# Editing a minibinder against a Chromobacterium sigma factor domain

The target is an RNA polymerase sigma factor 70 region 4 type 2 domain-containing protein from Chromobacterium.

Target sequence: MKLDDFNVVADLIGMKKRSREAVWLMEVEGMTGYFAAQQMDISESTVSRAHARFRRALTQLNTLSGHLPLR

Starting binder, the first template: ETAVQRAKRILRENGAAELIREYEEELEEAEEEPYGGYLPLRTEEERRRGRRTAARIVRKAGLSVSSLEFLAMVFLYSQALAFRRQRRARRRQ

Predicted structure:
């Protein structure tokens, strides 16, 4: 997933900086929610909720390919 | 200014300021909620209204918007309607 596409989705759903970076680490680098939360100094539950919101928004934007349809 | 920032500004300036304020409030609450904070699924009607309204605003205001800016307008408007529907359902319980 390209950083620009990630940031569009994150902006649409108002993701905060630390949770946004944690979710990016999970999606691109395959980091566990536990390690991503530790790295960004936020709770694992915060990361888990942010990740769920991101995945739902992405699904609603991409029905067939997993990418934004405009890119 | 990002495409999403511009999309929000256009919506605020063209009759959707209260709806965008409500949307942003719901997202802030979702970030803080320990057991919830789901993004409600948009209905087909909400998606259709978002497309229709975004197109009307662009046409009437004579705006030039990118495909991404238009998609952002549609998403923001329709998702905000979904939150408003969810809020109304909660108040009726």
């Amino acid at each position: 997933m390209k950083l620009d596409d990630f940031n569009v989705v994150a902006d649409l759903i108002g993701m905060k900086k630390r949770s946004r970076e944690a979710v990016w680490l999970m999606e691109v680098e395959g980091m566990t929610g536990y390690f991503a939360a530790q790295q960004m100094d936020i709770s694992e539950s915060t990361v888990s909720r942010a990740h769920a919101r991101f995945r739902r928004a992405l699904t609603q934007l991409n029905t067939l390919s997993g990418h934004l349809p405009l890119r | 200014e990002t495409a999403v920032q511009r999309a929000k500004r256009i919506l605020r300036e063209n009759g959707a300021a209260e709806l965008i304020r409500e949307y942003e409030e719901e997202l802030e609450e979702a970030e803080e909620e320990p057991y919830g904070g789901y993004l409600p699924l948009r209905t087909e009607e909400e998606r259709r209204r978002g497309r229709r309204t975004a197109a009307r605003i662009v046409r009437k205001a004579g705006l030039s918007v990118s495909s991404l800016e238009f998609l952002a307008m549609v998403f923001l408007y329709s998702q905000a309607l979904a939150f408003r529907r969810q809020r109304r359902a909660r108040r009726r319980q």

All structures and binding changes here are computed predictions, not experimental observations.

## Trial 1

Binder L41, in a loop, rests against target R56, while binder L68 and L76, in helix 4, meet target V8 and L12. Do L41F, L68W and L76F together favour or disfavour predicted binding?

They strongly disfavour it. The aromatic rings keep those partners and F41 also reaches target Q60, but binder E33, L39 and R42 lose contacts. The added bulk may shift the loop, though no single edit can be blamed.

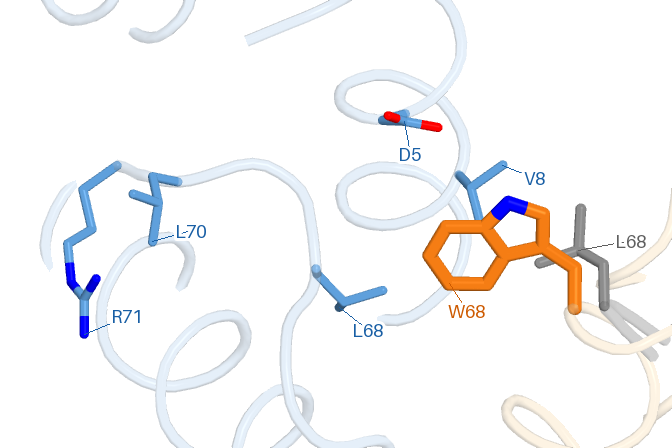
L68W near target D5, V8 and L70, with the old side chain gray, the new one orange and target residues blue. Each close-up shows one of several predicted models, with close polar atoms joined by dashes; the text goes by what most predictions agree on, which may be fewer bonds.

## Trial 2

Binder F75, in helix 4, nestles among target L12, I13 and L61. How does the F75H variant stack up against the template on predicted binding?

It falls far behind, and the model cannot place it reliably. Histidine is smaller and more polar than phenylalanine, so it probably suits this hydrophobic patch poorly.

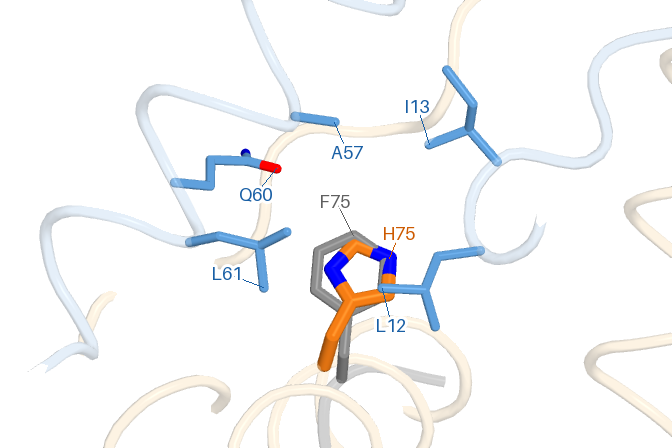
F75H with target L12, I13 and L61.

## Trial 3

Binder R51, in helix 3, makes no lasting contact with the target. How does R51Y affect the computed favourability of binding?

It is essentially unaffected, and the template stays. Tyrosine finds no partner either, which probably explains the tolerance. Elsewhere, binder G37 gains a backbone hydrogen bond to target R53, while binder R42 loses one to target Q60.

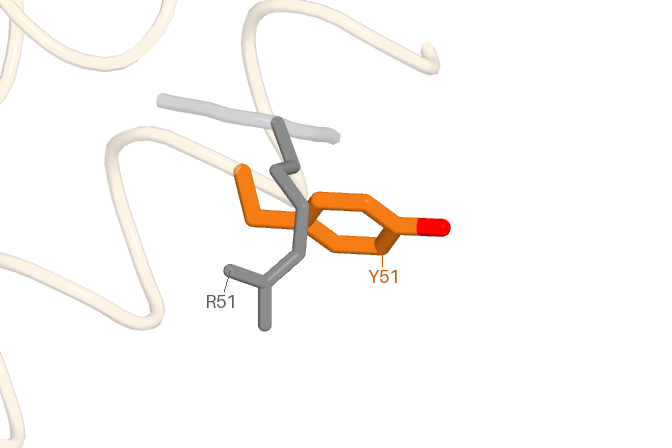
R51Y, with no target residue near enough to draw.

## Trial 4

Binder L68 lies against target V8. Does L68Q help or hinder modelled binding?

It hinders it. Glutamine still touches V8 and adds a hydrogen bond to target D5, but binder E33, L39 and R42 lose contacts. An exposed hydrogen bond may be poor compensation for leucine's hydrophobic fit.

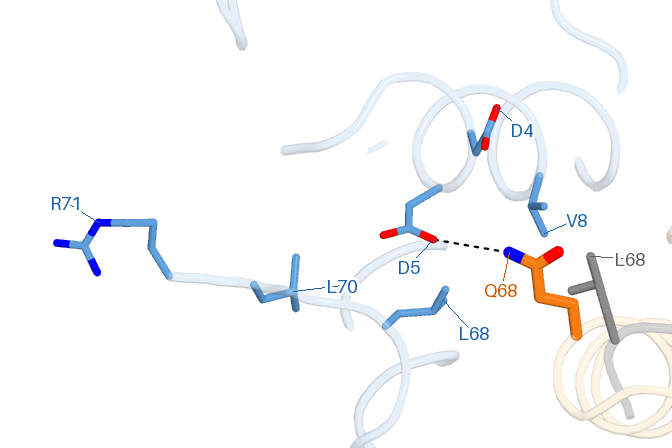
L68Q with target D5, V8 and L70.

## Trial 5

Binder E31, in helix 2, forms a salt bridge with target R53 and hydrogen bonds with target S19 and, through its backbone, R49. Binder L68 and F75 cover hydrophobic residues. Where is a variant with E31Y, L68D and F75M expected to stand against the template?

It stands far behind, with no trustworthy binding arrangement. Breaking a charge pair, putting an acid beside target V8 and removing the ring at 75 could each contribute.

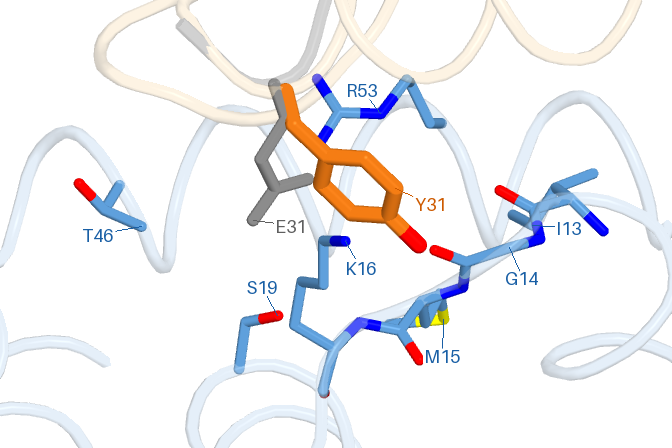
E31Y, overlaid on the template's pose, with target K16, S19 and R53.

## Trial 6

Binder V4, in helix 1, touches target D11 and L12. In helix 2, binder L27 meets target I13 and binder E28 pairs with target K16. What do V4L, L27F and E28L do to the predicted favourability of binding?

It drops sharply, and the complex becomes uncertain. Larger side chains may crowd the surface, and leucine cannot form E28's salt bridge, but these effects cannot be separated.

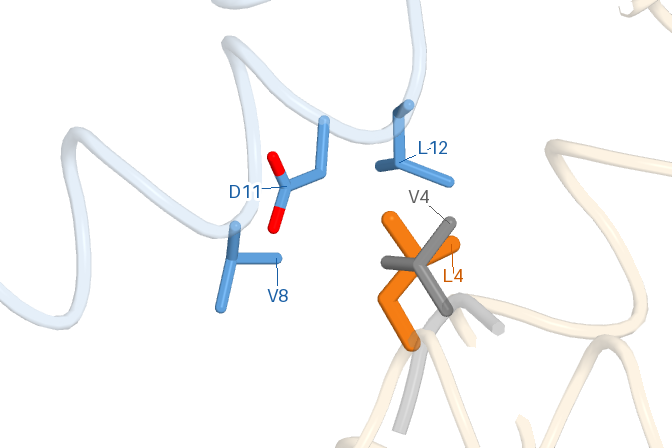
V4L with target V8, D11 and L12.

## Trial 7

Binder L71, in helix 4, sits against target L61 and L70. Does the model expect L71R to favour binding?

No, it disfavours binding. Arginine hydrogen-bonds to target S65 and the backbone of target L61, and lies along target S65 and L68. These contacts probably fail to repay the cost of bringing a charge among leucines.

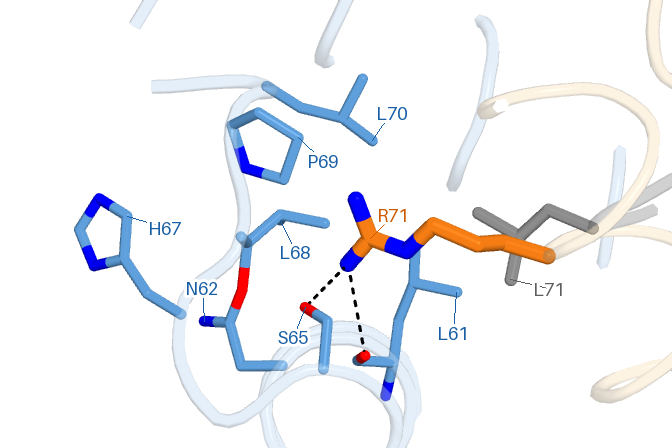
L71R with target L61, S65, L68 and L70.

## Trial 8

Binder Y23, in helix 2, hydrogen-bonds to the backbone of target L12, while binder L68 and L76 touch target V8 and L12. How does a variant with Y23W, L68M and L76Y compare with the template in predicted binding?

It trails badly and has no dependable modelled position. Losing Y23's hydroxyl and crowding L12 with larger rings are plausible causes, though neither is tested alone.

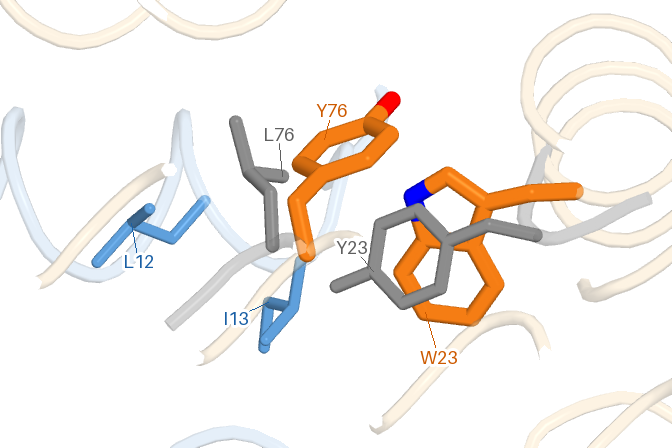
Y23W and L76Y with target L12 and I13.

## Trial 9

Binder L41 touches target R56, whereas the binder's own R47 and R56, in helix 3, have no consistent partner. How does the computed favourability of binding respond to L41K, R47I and R56E?

It goes up, and this variant becomes the template. K41 only grazes target Q60, I47 grazes target L64, and E56 stays clear, while binder R42 and Q79 each lose a hydrogen bond to Q60. The contacts do not explain the gain. Lowering the binder's positive charge might help against an arginine-rich surface, but no edit can be credited individually.

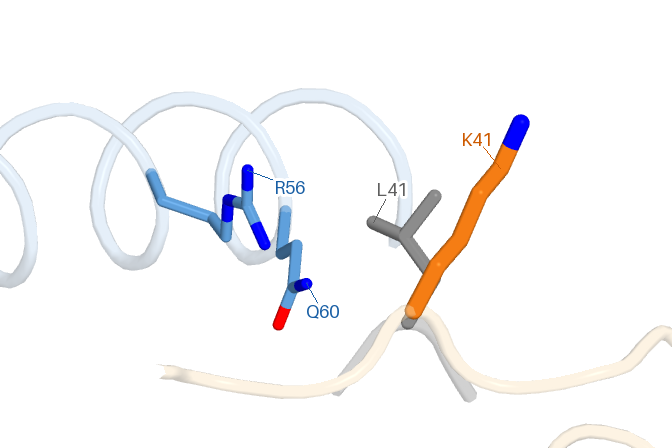
L41K with target R56 and Q60.

## Trial 10

In this template, binder E31 contacts target K16, R49 and R53, binder R51 hydrogen-bonds to the backbone of target L64, and binder Q79, in helix 4, brushes target Q60. Do E31D, R51P and Q79M favour or disfavour predicted binding?

They disfavour it. The shorter D31 keeps R49 and the R53 salt bridge but misses K16. P51 loses the L64 bond, and M79 remains marginal. Proline may also distort helix 3, so the loss has several possible sources.

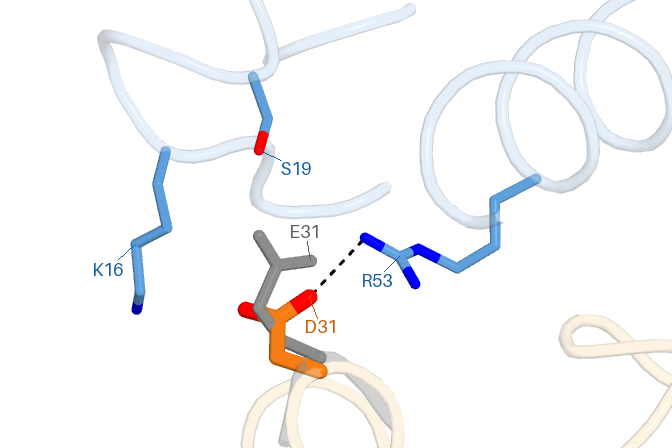
E31D with target K16, S19 and R53.

## Trial 11

Binder L27 meets target I13, binder G37 in the loop skims target R53, and binder V74 in helix 4 touches target L64. How does a variant with L27V, G37D and V74E stack up against the template in modelled binding?

It lands far behind. V27 touches target I13 and G14, D37 gains a salt bridge with target R56, and E74 stays beside L64. However, binder E31, L71 and F75 lose contacts. A charge against leucine, a smaller side chain at 27 or a stiffer loop may outweigh the new bridge.

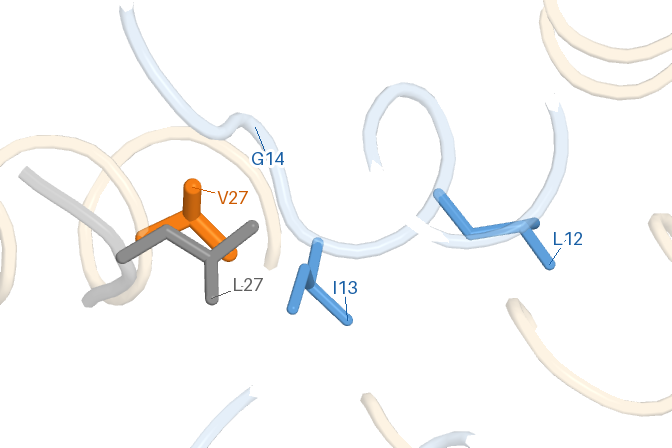
L27V with target L12, I13 and G14.

## Trial 12

Binder V4 now fits against target V8, D11 and L12. How is the predicted favourability of binding affected by V4S?

It goes down steeply. Serine hydrogen-bonds to V8's backbone and still touches D11 and L12, and binder T2 and K8 gain bonds to D11. Yet binder E31 and L39 lose contacts further away. Valine's hydrophobic fit probably seats the binder better than these polar additions do.

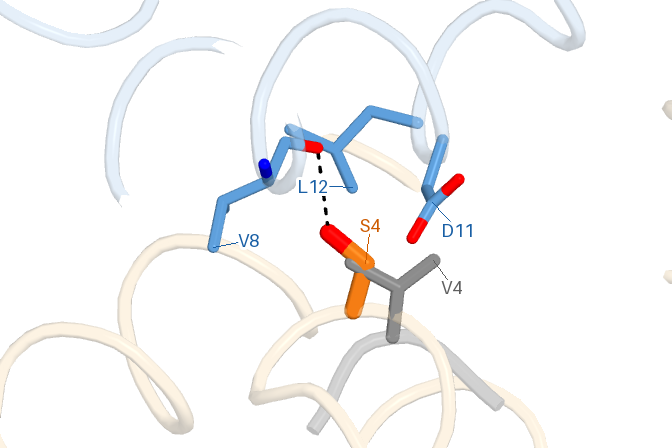
V4S with target V8, D11 and L12.

## Trial 13

Binder L39, in the loop, lies against target I13, R56 and A57, with a backbone hydrogen bond to R56. Binder R51 bonds to target L64's backbone, and binder F70, in helix 4, touches target P69. Are L39I, R51K and F70A expected to help or hinder binding?

They hinder it greatly. I39 and A70 hold no stable contacts, and K51 touches target H67 instead of L64. Isoleucine branches nearer the backbone and may not fit leucine's niche, although the other edits could share the blame.

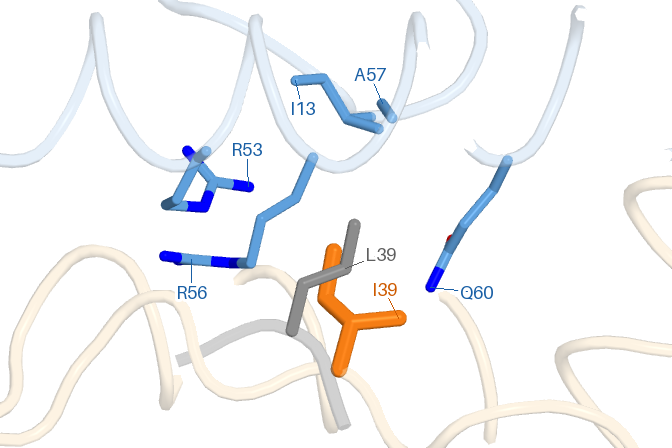
L39I with target I13, R56 and A57.

## Trial 14

Binder E31 touches target K16, pairs with target R53 and makes a backbone hydrogen bond to target R49. Where does E31Q stand against the template on predicted binding?

It stands far behind. Glutamine keeps K16 and bonds to target G14's backbone, but loses R53 and R49. Because the two side chains are similar in size, the negative charge is probably what matters, consistent with the smaller loss of the variant containing E31D.

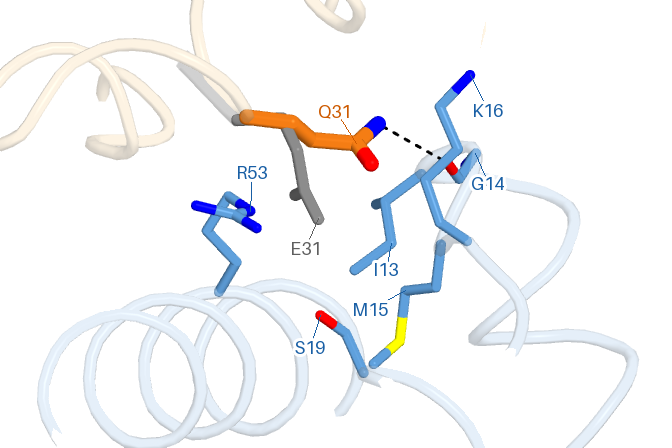
E31Q with target G14, K16 and R53.

## Trial 15

Binder Y23 bonds to target L12's backbone. In the loop, binder E33 makes a backbone hydrogen bond to target R49 and binder P40 skims target Q60. What happens to the computed favourability of binding with Y23F, E33L and P40D?

It falls a long way. F23 and L33 merely brush their partners without hydrogen bonds, and D40 only grazes target R56 and Q60. The lost bonds and a loop loosened by removing proline may all contribute.

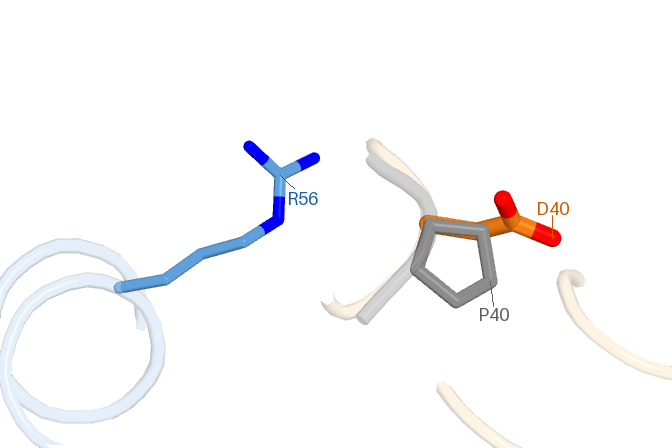
P40D with target R56.

## Trial 16

Binder G37 makes only glancing contact with target R53. Does G37Y favour or disfavour modelled binding?

It disfavours it. The ring adds no substantial contact, and binder E31 loses its backbone bond to target R49, as it did in the variant containing G37D. The loop may need glycine's conformational freedom.

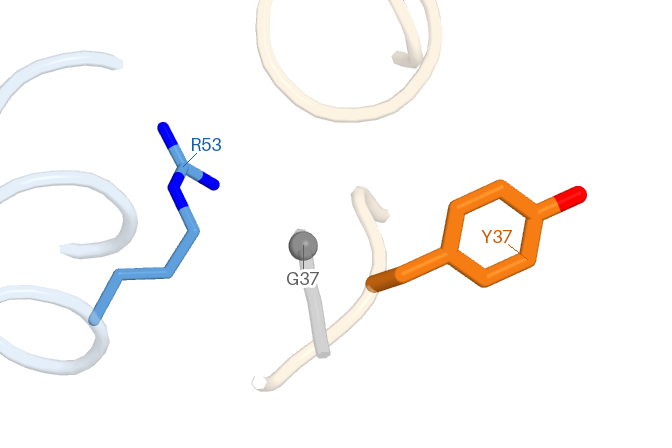
G37Y with target R53.

## Trial 17

Binder R42, in the loop, lies against target Q60 and hydrogen-bonds to its backbone. How does R42P stack up against the template on predicted binding?

It comes out ahead and becomes the template. Proline still touches Q60, without the hydrogen bond. Binder A30 gains a backbone bond to target R49, binder I47 settles against target L64, and binder L39 trades target I13 for R53. Proline may brace the loop in a useful shape, and removing a positive charge could also help.

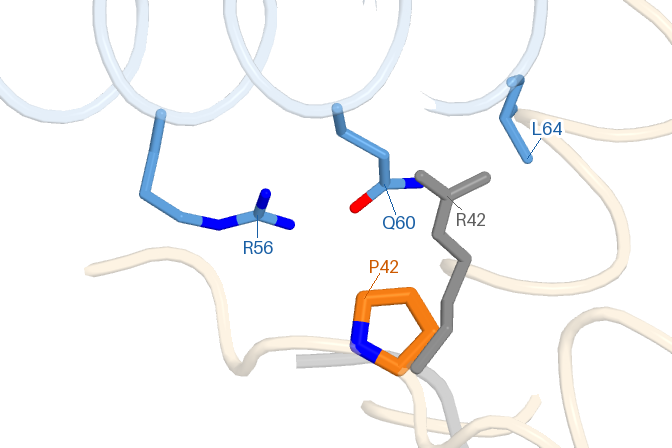
R42P with target R56, Q60 and L64.

## Trial 18

Binder Q79 now hydrogen-bonds to target R56. How does Q79L affect the predicted favourability of binding?

It is about the same, so the template stays. Leucine finds no regular partner, and binder A30 loses its bond to target R49. These bonds probably contribute little overall.

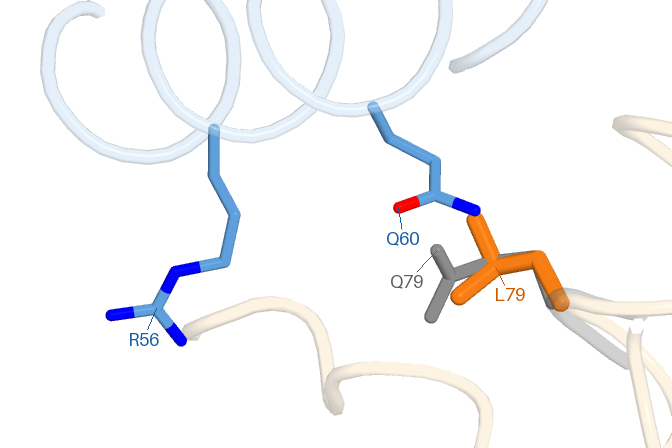
Q79L with target R56 and Q60.

## What the predictions favour

The best design comes from trial 17 and carries L41K, R42P, R47I and R56E. It is predicted to bind far better than the start, with a confidently modelled interface.

Final binder: ETAVQRAKRILRENGAAELIREYEEELEEAEEEPYGGYLPKPTEEEIRRGRRTAAEIVRKAGLSVSSLEFLAMVFLYSQALAFRRQRRARRRQ

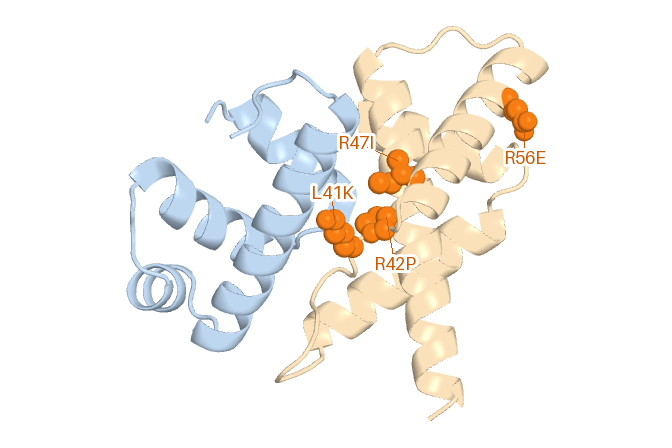
The final complex, with the target pale blue, the binder pale orange and changed side chains as orange spheres.

The predictions favour hydrophobic side chains over target V8, L12, I13, L61 and L64. Single edits support keeping binder V4, L68, L71 and F75, since polar replacements lose ground even when they add hydrogen bonds. Binder L27, V74, L76 and the hydroxyl-bearing Y23 also serve this surface, though they are changed only in combinations.

The target's basic residues call for acids, especially binder E31 opposite R53, with E28 pairing with K16. Along target R53 to Q60, the model prefers a loop with glycine at 37, proline at 42 and, less certainly, leucine at 39. Binder position 79 tolerates leucine, and position 51 tolerates tyrosine in the starting design.

The changes to avoid are neutralising E31, replacing G37 with a bulky residue and trading hydrophobic contacts for polar ones. Combinations that add larger rings around target V8, L12 and I13 also fare poorly in the predictions.